The starting design, a 66-residue minibinder, sat against a strand and a helix of mycothiol acetyltransferase. All structures and binding changes described here came from computational modelling, not from measurement.

Target: MNSAPAPLVRRLAPEDAPALRQLRLDALRETPEAFGSSYEEEHTLTLEDIRGWIAPADDSAMFGVFAGDALAGIIGVARQRKLKMRHKAHVWSVYVAPPWRGRGLARLLMRAAIDHAAAMRGVRTVQLSVTANNAAACQLYASLGFEQYGHEQEALCVNGTLYDELLMALPLPGR

Starting binder: MNAADKPNSIPSEEESRLLAELGYRALTDPEFKRRLKEEYGIEIHPLPDGIFSVRFRGHTLYYFAQ

Predicted starting complex, target first:
């Protein structure tokens, strides 16, 4: 018998909303510079609001990595809504909770998101932004084949501190 | 429609563990992989970076290959 369950990634469903909400709020408090949103903006969201993020949809999904019953990390992937931009998808909300770091779980989450975007007919690229000083995340994304295409100076202001972001993209095979 | 016809149910923890074990074997046994798909509707797809996916009953699960 295994002493620890193998981690797995799957798409989040509405019944995952309580765990998602808690983990998302934890992420916003721990590393506010890693996200465009804030704890202050999101702590008043209801479980119904969060269920809306993970309701079945063709153009978006969130995935969670689970160790047994524990939701250890999350990622979002969404197709651009504007008609002229529908060939692009973006990744957002990449987070692995501190006890679960150093085990490759962010890579497993990223692979699931990329695989999902590749199944969206007509999507030709996946994009993301990442805080420029986050060397570990930048190295992870580069190792997955993402290439920087831009640098947004002063992209976020968090408690008076300005943070730059790198803009990165991964081309996908056409479908 | 009855409970036995819930093809989009999230696999249980035990089912997920079994699917992982089937995947580990299927990665090195092409005949077993083919039988899983044809007889049970279980698709195993190798992915880069030592990862594979399992598609079953409308769900996709992602695992490290180990």

The binder's third strand paired with the target's strand through backbone hydrogen bonding between binder Y62 and target V9. Binder residues 47–51 lay against the target helix bearing R107, L108 and R111. Mutations refer to the binder, and each mutant was compared with the baseline, the best design up to that point.

The first mutant combined I10V and S16T. I10 had packed on target R10 and E15, and S16 had grazed target L8. With both introduced, predicted affinity held about steady, and the baseline stayed. V10 kept its contacts and added a backbone hydrogen bond to E15, while T16 packed on L8, all without evident benefit.

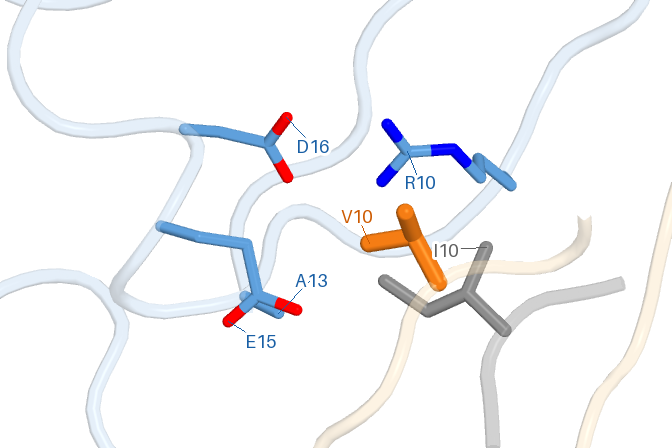
I10V near target R10, A13, E15 and D16, with the old side chain gray, the new one orange and target residues blue. Here and below, any dashes link polar atoms that lie close in one sampled model; a bond that most other predictions lack is treated as absent in the text.

R17S came with Y62F. R17 had brushed target P5, while Y62 had packed on V9 and A112 and hydrogen-bonded to D115. Relative to the baseline, the mutant showed a predicted loss of affinity and was dropped. The pose shifted: F62 lay on target L8 and R10, binder Y63 took over the pairing with V9, and S17 had no steady contact. The missing hydroxyl may have helped the strand slip.

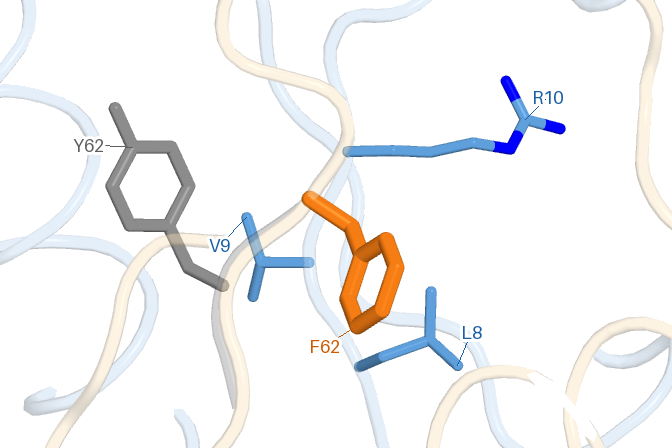
Y62F near target L8, V9 and R10, with the old binder laid onto the new pose.

E13M and Y62M replaced the same tyrosine and a glutamate that lay on target G68, close to the like-charged D69. Bearing these mutations, the binder was predicted to bind about as strongly, leaving the baseline unchanged. In a shifted pose, M62 touched only L8, but M13 packed on target L8, R10 and F66, and binder R17 formed a salt bridge with D69. These gains may have offset the tyrosine's loss.

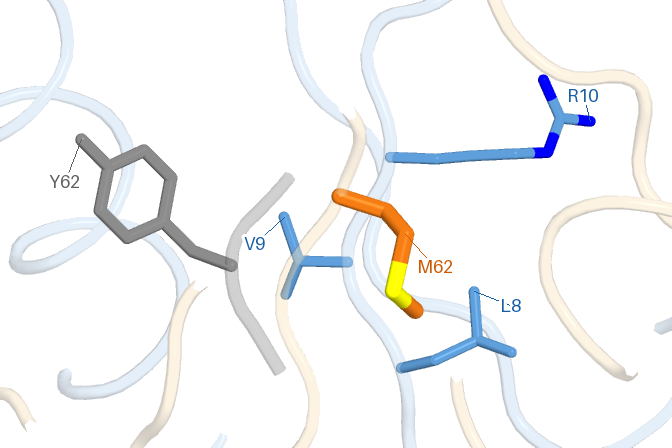
Y62M near target L8, V9 and R10, with the old binder laid onto the new pose.

T60Q, L61V, Y62L and F64S altered the third strand. Besides Y62's contacts, T60 had grazed target V9 and R10, L61 had packed on L8, and F64 on P7, G104 and L108. In this mutant, the modelled interaction was greatly weakened, and it was discarded. No reliable pose emerged; removing both aromatic rings plausibly cost too much nonpolar contact.

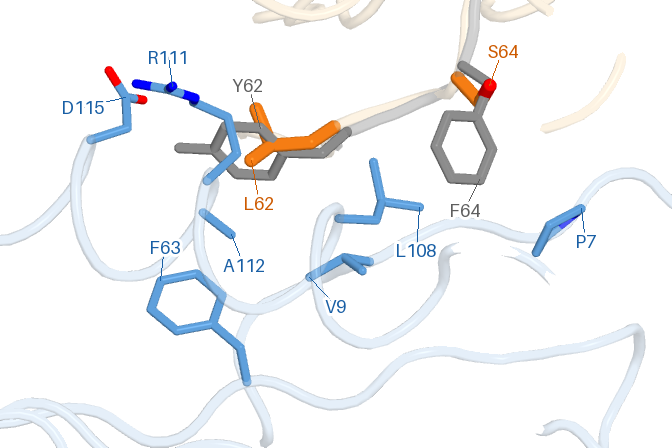
Y62L and F64S laid onto the earlier pose, near target residues including P7, V9, L108 and D115.

P48A and I51T changed two residues that had packed on target R111, with I51 also touching L108. Against the baseline, the pair was predicted to lose heavily and was not kept. The binder could not be placed with confidence. A smaller, polar threonine may suit this nonpolar contact poorly, and losing proline may have loosened the loop.

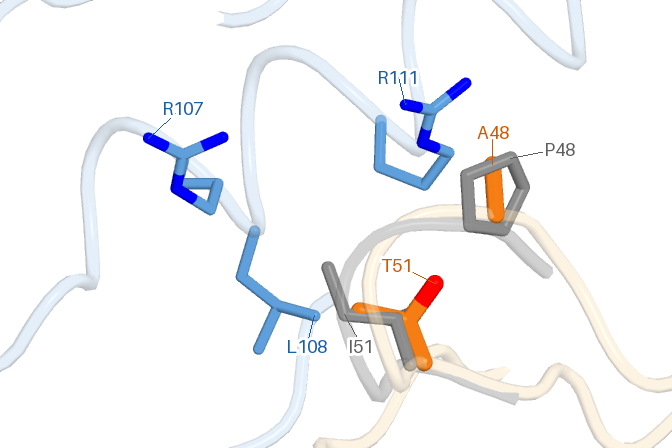
I51T and P48A near target R107, L108 and R111.

L47W and I51L addressed the same patch, where L47 had also rested on R111. The computed verdict was strongly destabilizing for binding, so the baseline stood. The pose was again uncertain. Tryptophan's bulk or leucine's different branching could have spoiled the fit.

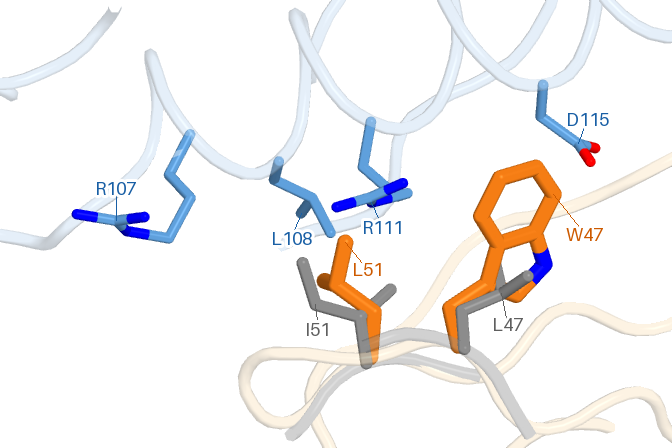
I51L and L47W laid onto the earlier pose, near target R107, L108, R111 and D115.

E13K reversed the charge beside target D69, and F64Y added a hydroxyl to the ring on P7, G104 and L108. With these introduced, predicted affinity barely moved, and neither was retained. K13 formed a salt bridge with D69, while Y64 hydrogen-bonded to the G104 backbone and left P7. Such polar bonds may only repay the cost of displacing water.

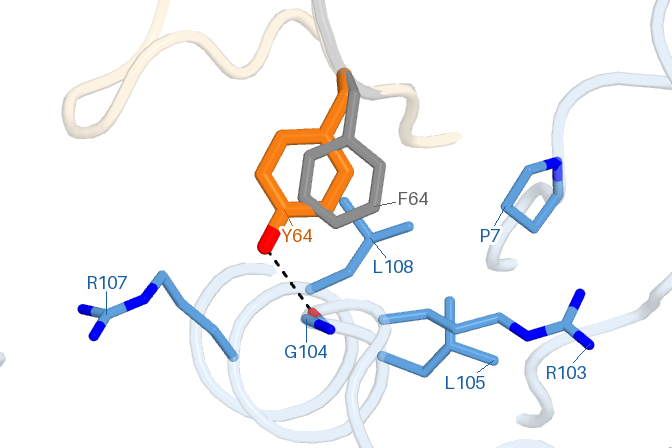
F64Y near target P7, G104, R107 and L108.

K6F, R25L, Y63F and F64L came together. K6 and R25 had no steady target contact, Y63 had packed on L8, and F64 on P7, G104 and L108. Compared with the baseline, this mutant showed a predicted gain in affinity, and all four mutations were carried forward. F6 and L25 made no steady contact, F63 stayed on L8, and L64 kept only L108. Binder I51 gained target R107 and binder Y62 gained L108, suggesting closer seating on the helix, though no single mutation could be credited.

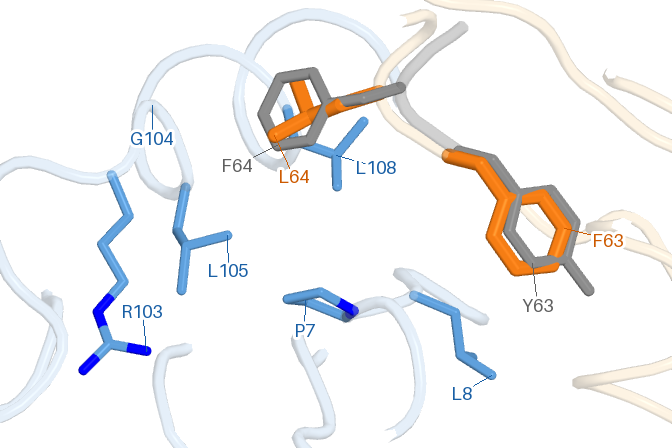
F64L and Y63F near target P7, L8, G104 and L108.

I51W was paired with L61E. I51 had packed on target R107, L108 and R111, whereas L61 by now only skimmed L8, V9 and R10. So mutated, the binder was predicted to bind far less strongly and was set aside. No dependable pose was found. Tryptophan may have crowded the helix, or glutamate disturbed the binder's strand.

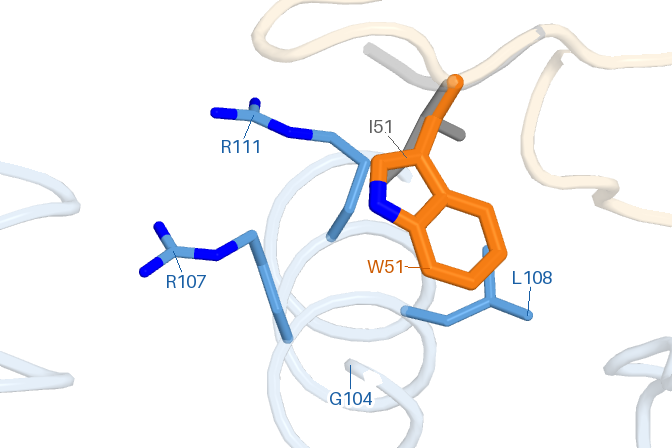
I51W laid onto the earlier pose, near target G104, R107, L108 and R111.

E13A, D49N, Y62I and L64F followed. E13 had lain near target D69, D49 had packed on R107 and formed a salt bridge with R111, Y62 had linked V9 to the helix, and L64 had touched L108. In this mutant, the modelled interaction was severely weakened, and the baseline remained. The placement was unresolved, but asparagine cannot form the salt bridge, nor isoleucine the side-chain bond to D115.

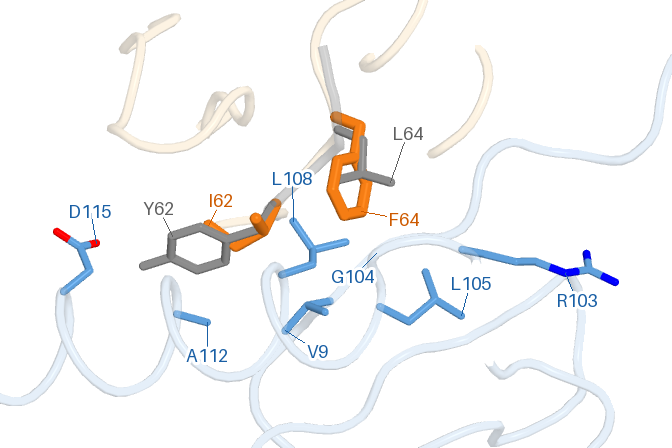
Y62I and L64F laid onto the earlier pose, near target V9, L108, A112 and D115.

E13N, L47H, Y62F and L64F revisited three of those positions, along with the leucine on target R111. Against the baseline, the set was predicted to lose by a wide margin and was dropped. N13 hydrogen-bonded to D69, H47 packed on R111 and D115, and F64 regained P7 and G104. F62 still paired with V9 but lost L108 and the hydrogen bond to D115, while I51 left R107. A looser hold on the helix probably outweighed the gains.

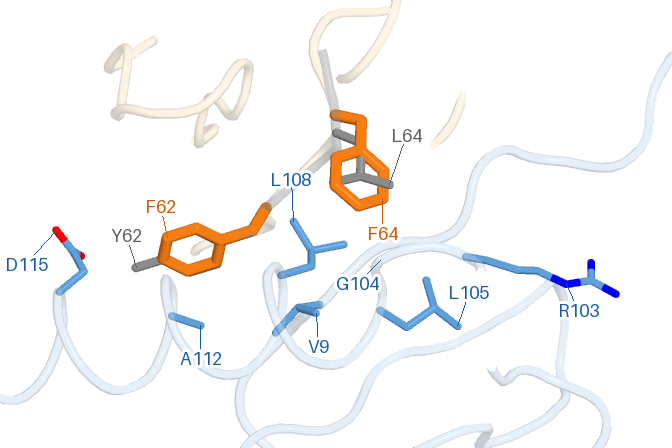
Y62F and L64F near target V9, G104, L108, A112 and D115.

E13W and S16Q enlarged the binder residues near target D69 and L8, respectively. The computed effect was destabilizing for binding, and neither was kept. W13 packed on target P5 and G68, and Q16 on L8; these contacts did not explain the loss.

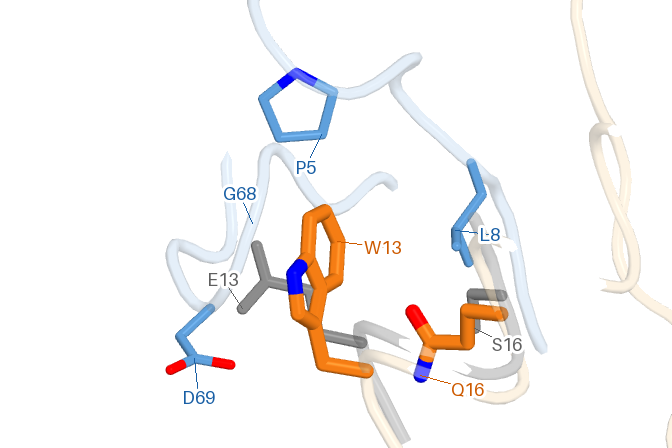
E13W and S16Q near target P5, L8, G68 and D69.

I10L, E13N, I51D and L64P changed residues that had lain, respectively, on target R10 and E15, near D69, across R107, L108 and R111, and on L108. With them introduced, predicted affinity fell sharply, and the baseline stayed. L10 kept only R10, N13 hydrogen-bonded to D69, and P64 touched P7 and L108. D51 retained only L108, while binder P48 and D49 lost their arginine contacts. Placing a charge against L108 may have dislodged that loop.

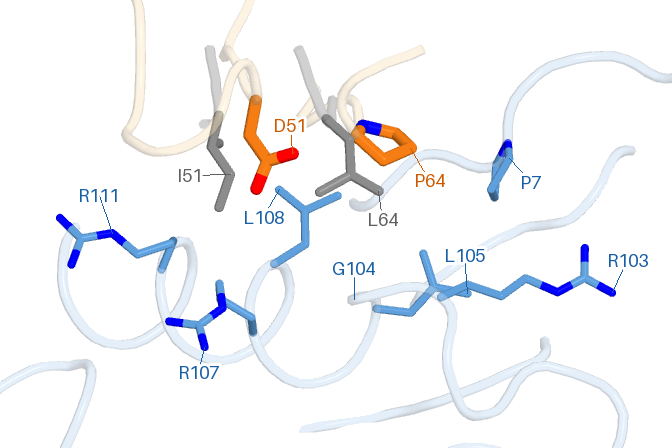
L64P and I51D near target P7, R107, L108 and R111.

Y24L and Y62I removed two tyrosines, one barely reaching target A6, the other contacting V9, L108, A112 and D115. Relative to the baseline, the mutant showed a large predicted loss of affinity and was discarded. It had no trustworthy pose. Given Y24's marginal contact, the shorter side chain at 62 was the likelier cause.

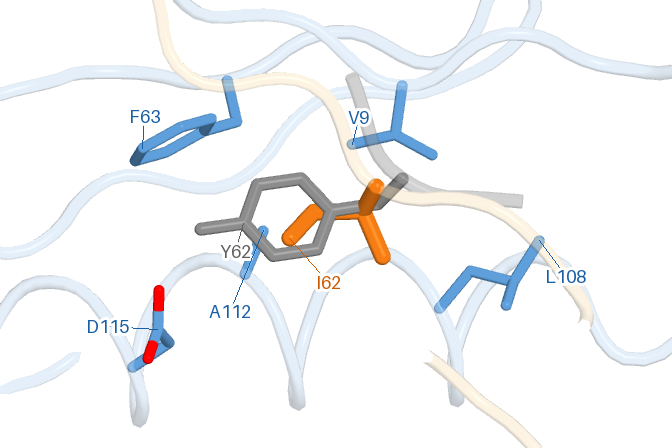
Y62I near target V9, F63, L108, A112 and D115.

Y24R and L47Y changed the tyrosine near target A6 and the leucine on R111. Bearing both, the binder was predicted to bind more strongly and became the baseline. R24 still only grazed A6, whereas Y47 packed on R111 and D115 and hydrogen-bonded to D115. Binder Y62 gained R111 as P48 lost it. The new tyrosine, offering arginine a ring and aspartate a hydroxyl, probably drove the gain, though it was not tested alone.

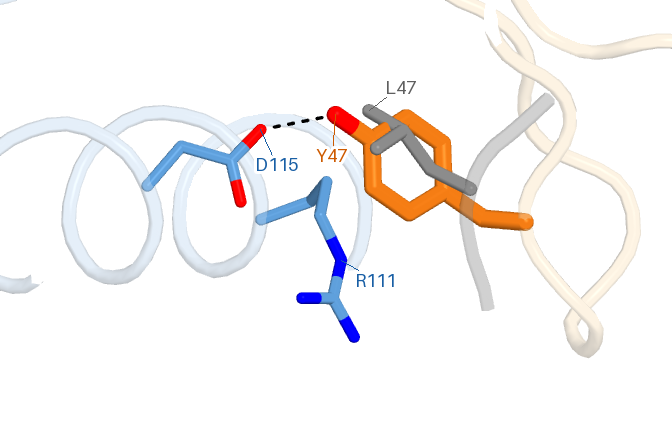
L47Y near target R111 and D115.

This mutant was the best overall, carrying K6F, Y24R, R25L, L47Y, Y63F and F64L. Its predicted binding was far better than the start's, with a confidently modelled interface in which binder D49 formed its salt bridge with target R107.

Final binder: MNAADFPNSIPSEEESRLLAELGRLALTDPEFKRRLKEEYGIEIHPYPDGIFSVRFRGHTLYFLAQ

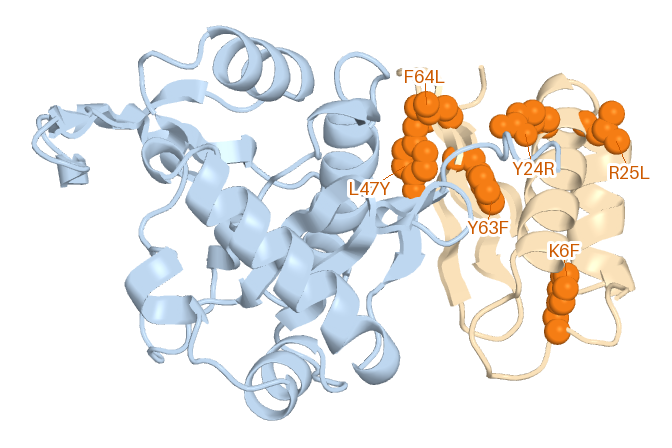
The final complex, with the target pale blue, the binder pale orange and side chains differing from the start as orange spheres.

Overall, the predictions favored a binder that paired with target V9 and covered the helix from R107 to D115. They favored tyrosines at binder positions 47 and 62, both hydrogen-bonded to D115, isoleucine at 51 against L108 and the flanking arginines, and aspartate at 49 beside those arginines. Phenylalanine at 63 and leucine at 64 supplied nonpolar contact with target L8 and L108. Added contacts from binder positions 10, 13 and 16 brought no net predicted gain. Replacing I51 or Y62 appeared best avoided, although neither was mutated alone: every I51 mutant fared far worse, and the only Y62 mutant to tie did so in a different pose.